The target was a glutaredoxin domain-containing protein from Blepharisma stoltei.

Target sequence: MGCYCSGEDRHSDFHGCVNPFVQVVNDQIKEYDVIIYSKSKDEKSFEAKNLLRKYSIAFEYFELDKLNDDNQVHCVLVELTEKRHPPYIFINGKFWGGIVELQKGLESGEIKALLA

Starting nanobody, numbered sequentially like the target: EVQLLESGGGLVQAGDSLRLSCAASGRTSSIYAMGWFRQAPGKEREFVAAILWSDDSTYYADSVKGRFTISRDNAKNTVYLQMNSLKPEDTAIYYCAASRGKKSALINRASKYDYWGQGTQVTVSS

Predicted structure:
């Protein structure tokens, strides 16, 4: 079950594909200051959650393997971010990166400044 | 609107334990996080502990880690602060606070909390 958009239309930059999960993801990343798309048994996803907790930063998370969506949210994230593997970390509605980018942004103080 | 009612404060000796309670009422479905802050005379209000409504994850100030435990009851409308091994430095007014907004990620910042209780005095004598 790979990424698939049936009935493609070539009128948009997303190749005319109307995937309803694109709007789902866009709404989710706007709703929360910090959101992680994770997998429930993925080591890097676990590390990202623990790192945020260490810095006293609350977050929302969605576990891609538990969404019962035929992997469509994960497909949207790959298209949106060009990153193939969780975690996908969004801060203030913008893609931040994965665990490496998170750690750098926390150590520098940039993430806390954005959330102030 | 959410109303918060603290209880359980008092005068205790150093080394004693005390349990604070905070009952939330009103539109409690809008609560994102609840926590405790404290203010000693002549000092700024400081973060003590917080718990998230969604997954019960907990956060603590370094000064209280290992001594204090925040928890909530299964009904999810009451938060507790179990304070063990109390020290005179813990003397303060303790305030319960609640955040309604999913845009309150800096859980240790008082400015991110929308509702506040009136406070309960905790005095720890040597």
């Amino acid at each position: 079950m790979g990424c698939y958009c049936s009935g493609e239309d070539r009128h948009s930059d997303f190749h005319g594909c109307v995937n309803p999960f694109v709007q789902v993801v866009n709404d989710q990343i706007k709703e929360y200051d910090v959101i992680i798309y994770s997998k429930s048994k993925d080591e890097k996803s676990f590390e990202a959650k623990n790192l945020l907790r260490k810095y006293s930063i609350a977050f929302e998370y969605f576990e891609l393997d538990k969404l019962n969506d035929d992997n469509q949210v994960h497909c949207v994230l790959v298209e949106l971010t060009e990153k193939r593997h969780p975690p996908y970390i969004f801060i203030n509605g913008k893609f931040w990166g994965g665990i490496v980018e998170l750690q750098k942004g926390l150590e520098s103080g940039e993430i806390k400044a954005l959330l102030a | 609107e959410v109303q918060l009612l603290e209880s359980g404060g008092g005068l205790v000796q150093a080394g004693d334990s005390l349990r604070l309670s905070c009952a939330a009422s009103g539109r409690t479905s809008s609560i994102y996080a609840m926590g405790w802050f404290r203010q000693a005379p002549g000092k700024e209000r400081e973060f003590v502990a917080a718990i998230l409504w969604s997954d019960d994850s907990t956060y603590y100030a370094d000064s209280v880690k290992g001594r204090f435990t925040i928890s909530r009851d299964n009904a999810k409308n009451t938060v507790y602060l179990q304070m063990n091994s109390l020290k005179p430095e813990d003397t303060a007014i303790y305030y319960c606070a609640a955040s309604r907004g999913k845009k309150s990620a800096l859980i240790n910042r008082a400015s991110k909390y929308d509702y506040w209780g009136q406070g309960t005095q905790v005095t720890v004598s040597s």

All structures and binding outcomes here were computed, and none was measured experimentally.

The first variant, Y to Q at position 32, S to R at 54 and D to N at 55, showed improved predicted binding and became the baseline. Q32 gave up the tyrosine's contact with target A58. In CDR2, R54 formed a salt bridge with target E60, which serine had only grazed, while N55 hydrogen-bonded to the target's F59 backbone and rested against target Y61. Adding positive charge and removing negative charge near E60 probably helped.

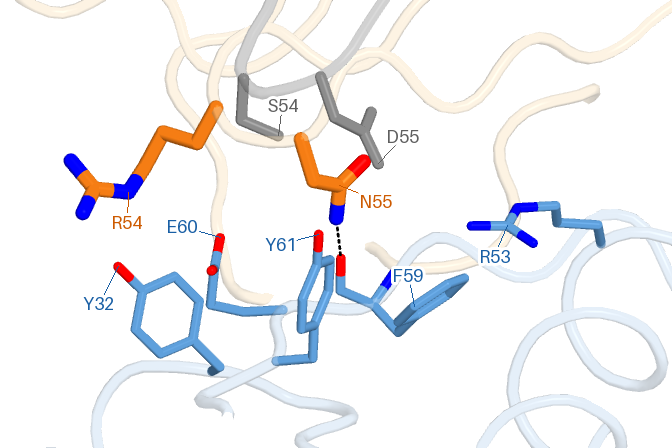
Edits at 54 and 55 near target F59, E60 and Y61, with old side chains gray, new ones orange and target residues blue. Here and below, any dashes link polar atoms that lie close in one sampled model; a bond that most other predictions lack is treated as absent in the text.

For R to F at position 54, A to T at 105 and I to Y at 107, the model expected binding to fall sharply. No reliable complex emerged, so any explanation rests on the old contacts. Phenylalanine could not keep the salt bridge. In CDR3, A105 and I107 had made backbone hydrogen bonds with target A58 and S56, and larger side chains may have crowded that close approach.

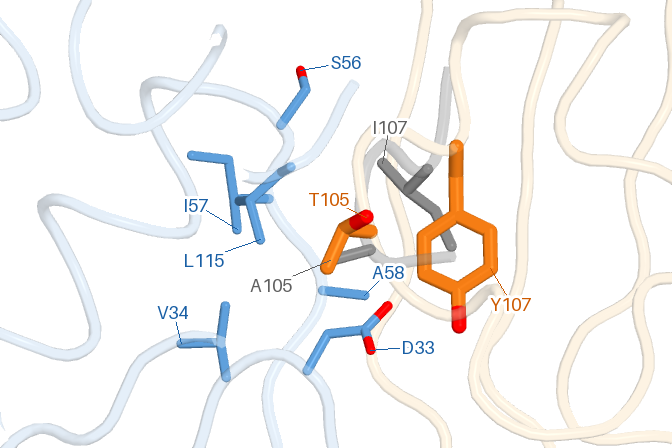
Edits at 105 and 107 near target S56, A58 and L115.

With L to V at position 52, N to D at 55 and L to G at 106, the nanobody was predicted to bind far less strongly, and its placement was uncertain. L52 had touched target A58, and L106 had covered target L115 and A116. Both edits trimmed hydrophobic surface, while D55 lacked asparagine's side-chain hydrogen-bond donor.

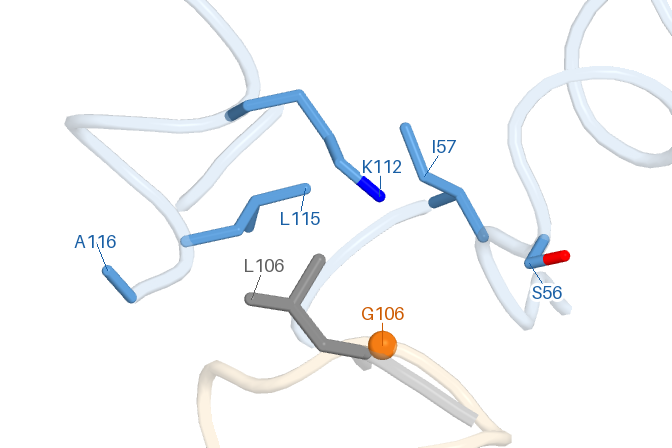
L to G at 106 near target L115 and A116.

Y to E at position 59 with L to E at 106 showed greatly reduced predicted binding, with no dependable pose. Binder Y59 had lain across target R53, S56 and I57, hydrogen-bonding to the I57 backbone. Glutamate was probably a poor substitute both for that ring and for a leucine on a nonpolar patch.

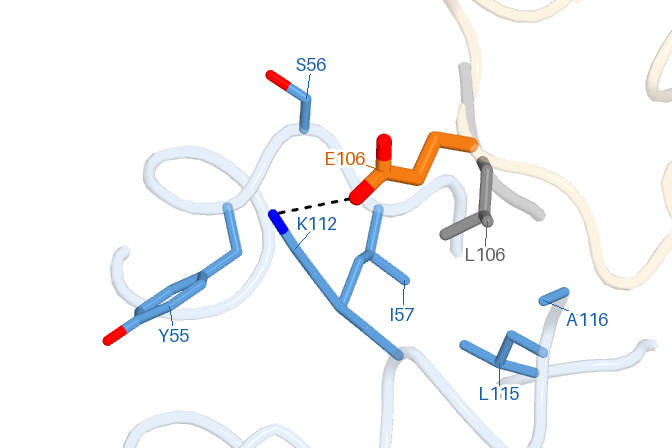
L to E at 106 near target K112, L115 and A116.

For S to K at position 57, Y to H at 59 and L to Y at 106, binding was expected to drop steeply. The model could not place this variant convincingly. Binder S57 had hydrogen-bonded to target R53, which lysine might repel. Histidine offered less reach than Y59, and tyrosine may have been too bulky beside target L115.

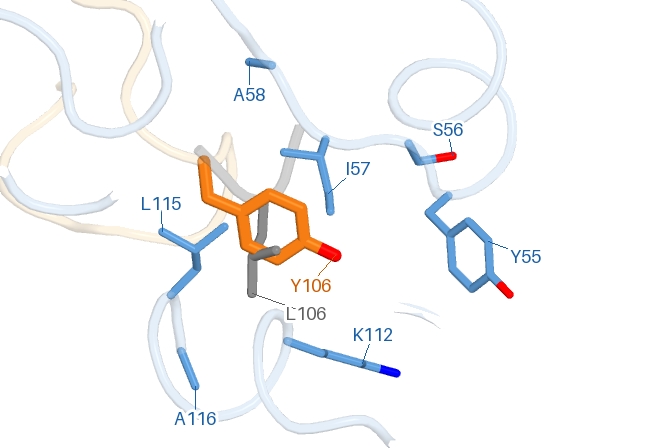
L to Y at 106 near target I57, K112 and L115.

N to D at position 55, Y to K at 59 and N to T at 108 appeared to weaken predicted binding greatly, leaving the pose unresolved. The edits put at risk N55's bond to target F59 and N108's contact with target S56, and traded the tyrosine ring for a positive charge near target R53.

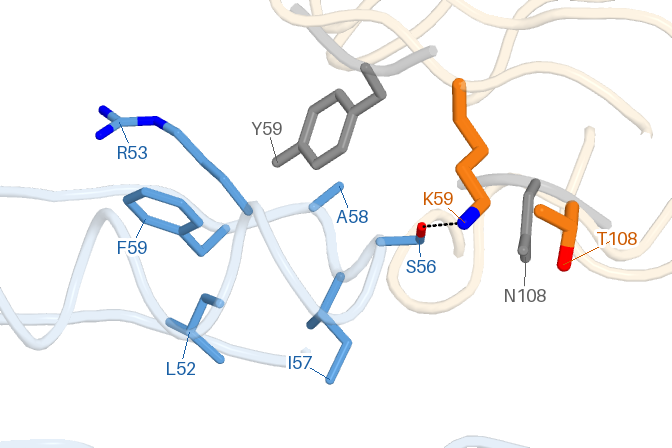
Edits at 59 and 108 near target R53, S56 and I57.

S to T at position 57, A to G at 105 and L to I at 106 showed improved predicted binding, and all three entered the baseline. T57 lost serine's hydrogen bond but nestled against target R53 and F59. G105 kept the backbone bond to target A58 without touching L115, and I106 lay against target K112 and L115. Binder T58 and N108 gained hydrogen bonds to target R53 and S56, respectively, suggesting that the loops had settled more snugly.

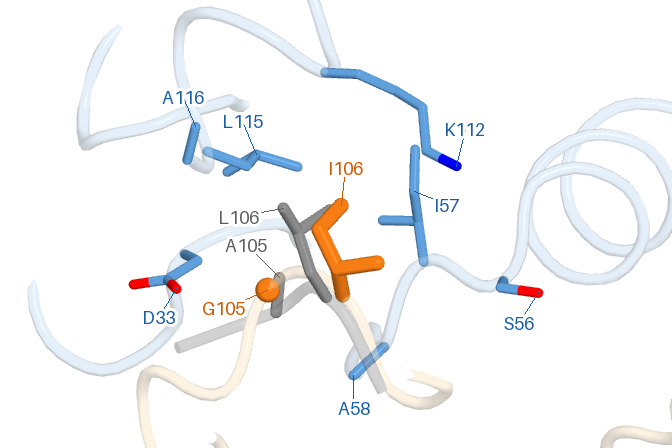
Edits at 105 and 106 near target A58, K112 and L115.

For R to S at position 54 and N to G at 108, the model expected a large fall in binding and found no trustworthy pose. R54 had been bonding to target E60 and Y32, and N108 to target S56. Serine was probably too short to reach, and glycine had no side chain to offer.

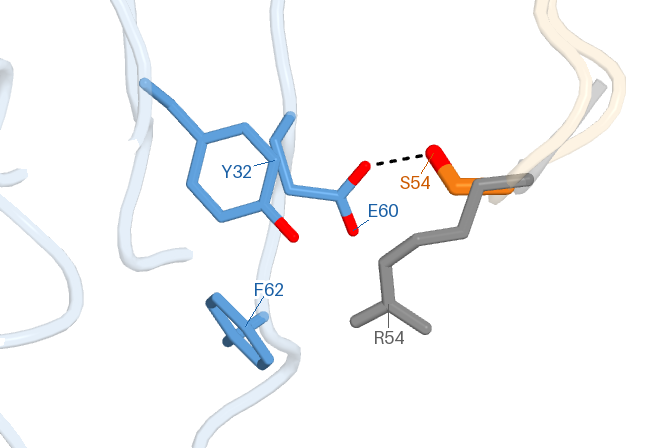
R to S at 54 near target Y32, E60 and F62.

The variant with T to A at position 58, G to V at 105 and I to F at 107 was predicted to bind much less strongly and could not be placed reliably. Alanine removed a hydroxyl next to target R53. The other edits added bulk where CDR3 paired with the target backbone, again suggesting limited room.

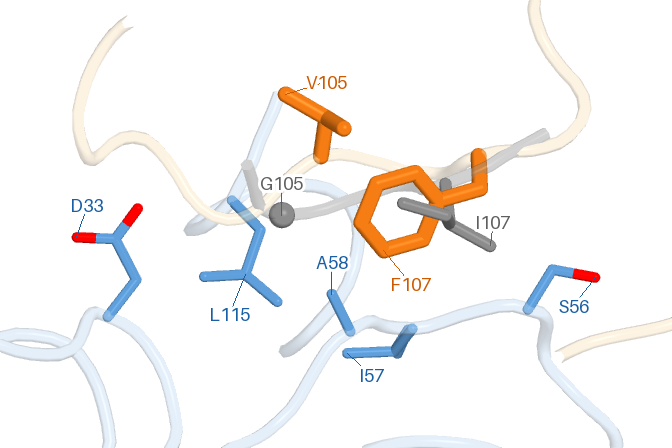
Edits at 105 and 107 near target S56, I57 and A58.

K to Y at position 103 with I to E at 107 showed much lower predicted binding and an uncertain pose. K103 had only brushed target E31 and D33, but its charge may have suited them. Glutamate replaced the nonpolar side chain resting on target S56.

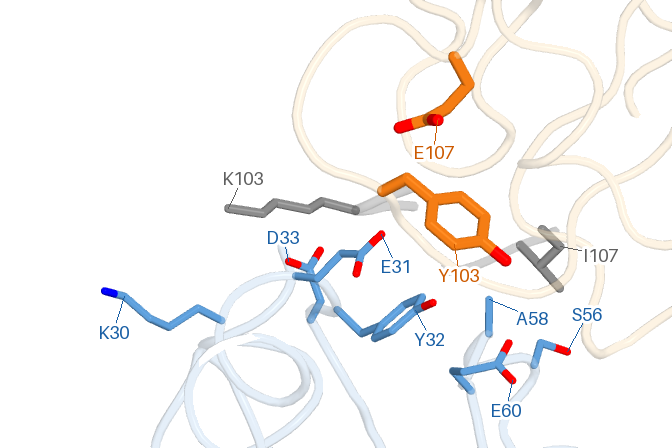
Edits at 103 and 107 near target E31, D33 and S56.

For N to Y at position 55, Y to V at 59 and G to L at 105, binding was expected to fall heavily, and no credible complex formed. N55 had been hydrogen-bonding to target F59 and E60, which a large ring might not manage. Valine could not supply Y59's hydroxyl, and leucine may have crowded the backbone pairing with target A58.

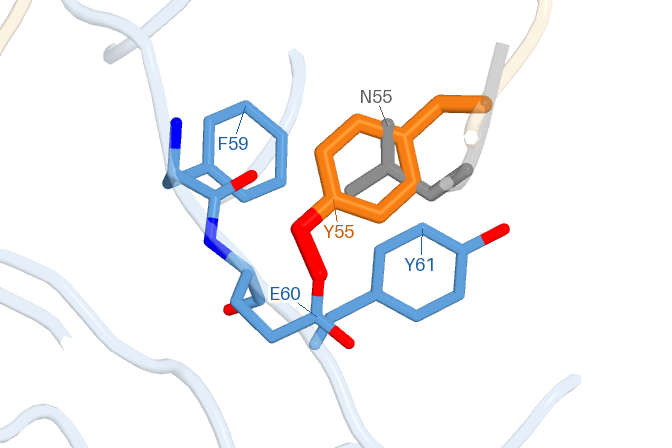
N to Y at 55 near target F59, E60 and Y61.

With G to E at position 105, I to D at 106 and R to K at 109, modelled binding was far weaker, with no settled pose. R109 had hardly touched target A116, so the acids were likelier causes. One sat near target D33, and the other replaced the hydrophobic contact with target L115.

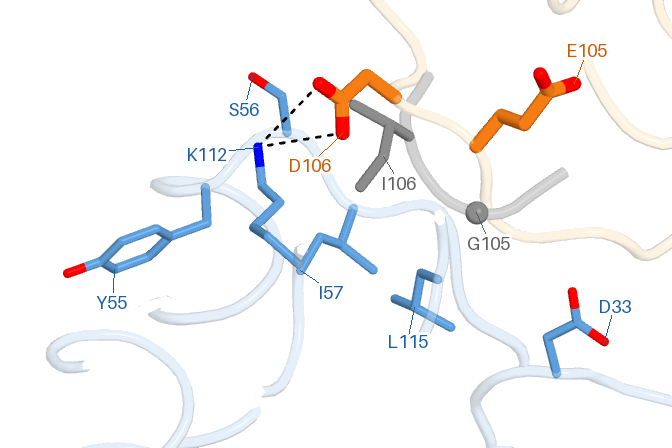
Edits at 105 and 106 near target D33, K112 and L115.

L to W at position 52, S to Y at 104 and N to D at 108 showed sharply reduced predicted binding. The edited positions kept their contacts with target A58, D33 and S56, respectively, and W52 added a bond to the target's F59 backbone. Binder T58 lost its bonds to target R53, but the contacts did not explain so large a drop.

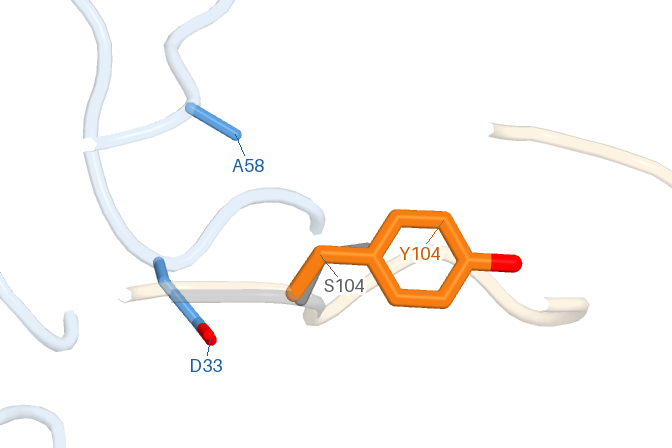
S to Y at 104 near target D33 and A58.

For K to G at position 102 and K to R at 103, the model expected binding to rise, and this became the baseline. K102's salt bridge with target E31 gave way to a backbone bond from G102 to target D33. R103 formed a salt bridge with D33, which lysine had barely reached. Engaging that acid may have outweighed the hydrogen bonds lost by binder T58 and S104.

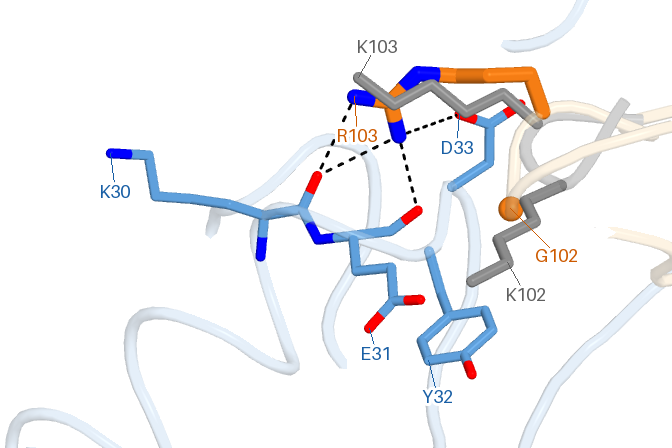
Edits at 102 and 103 near target E31, Y32 and D33.

The variant with Y to R at position 59, S to D at 104 and I to V at 106 was predicted to bind far less strongly and lacked a reliable pose. Arginine replaced the ring beside target R53, and aspartate sat near target D33, so like charges may have clashed twice. Valine shortened the side chain touching target L115.

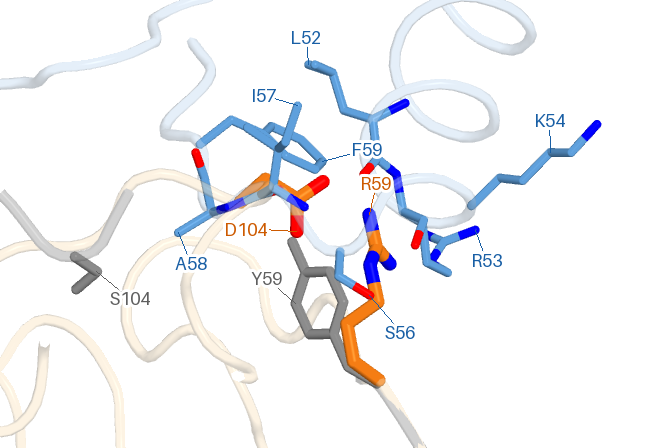
Edits at 59 and 104, laid onto the baseline's pose, near target R53, S56 and A58.

G to P at position 102, S to D at 104 and I to V at 106 showed greatly reduced predicted binding. P102 touched target E31 and Y32 but, having no backbone NH, could not donate a bond to D33. D104 leaned on target A58. V106 kept target K112 but lost L115, suggesting it was too short.

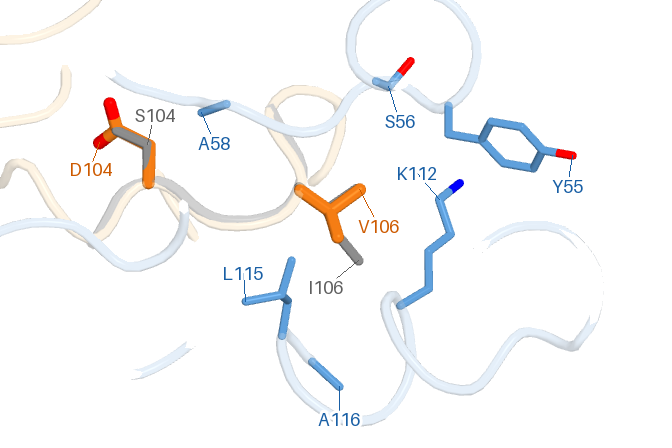
Edits at 104 and 106 near target A58, K112 and L115.

For G to S at position 102 and R to K at 109, binding was expected to fall. S102 lost the backbone bond to target D33, R103 lost its salt bridge there, and K109 made no lasting contact. A looser hold on this acidic loop was a plausible cause.

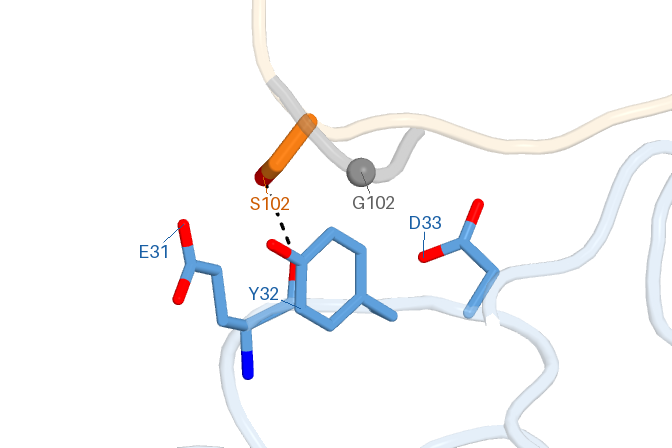
G to S at 102 near target E31, Y32 and D33.

With L to I at position 52, S to P at 99 and G to K at 102, the nanobody was predicted to bind more strongly than the baseline, and these edits were kept. I52 touched target A58 but no longer F59. The restored K102 lay against target E31 and Y32, although both its position's backbone bond and R103's salt bridge to D33 were lost. Binder R54 traded target Y32 for F62, and T58 regained its bonds to target R53. Position 99 made no steady contact before or after, though proline may have stiffened CDR3.

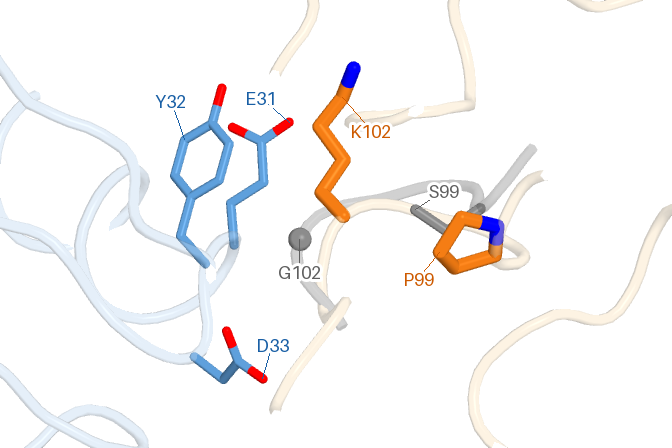
Edits at 99 and 102 near target E31, Y32 and D33.

That variant was the best overall, predicted to bind far better than the start: EVQLLESGGGLVQAGDSLRLSCAASGRTSSIQAMGWFRQAPGKEREFVAAIIWRNDTTYYADSVKGRFTISRDNAKNTVYLQMNSLKPEDTAIYYCAAPRGKRSGIINRASKYDYWGQGTQVTVSS

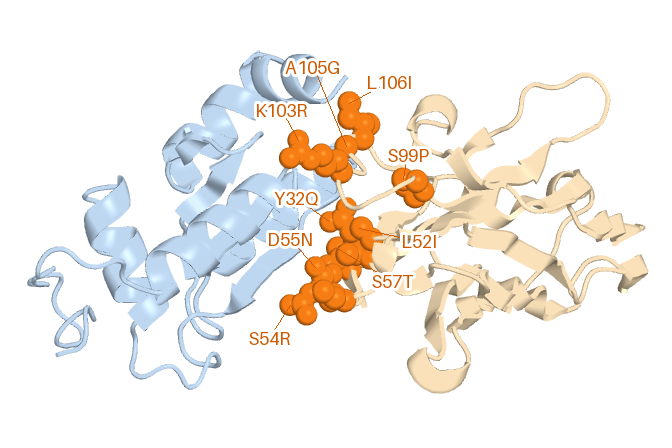
The final complex, with the target pale blue, the nanobody pale orange and side chains that differ from the start as orange spheres.

Because edits always came in groups, no single one could be credited. Taken together, the predictions favored CDR3 pairing with the target backbone at S56 and A58, using glycine or alanine at binder position 105 and isoleucine at 107. They favored isoleucine or leucine at 106 against target L115, asparagine at 108 beside target S56, and basic residues at 102 and 103 along the target's acidic E31 to D33 stretch, though glycine also served at 102.

In CDR2, they favored arginine at 54 for target E60, asparagine at 55 for the target's F59 backbone, leucine or isoleucine at 52 against target A58, and threonines at 57 and 58 with tyrosine at 59 around target R53. Every variant that replaced binder Y59 or I107, enlarged 105 beyond alanine, or put an acid at 104 through 108 was predicted to bind much less well.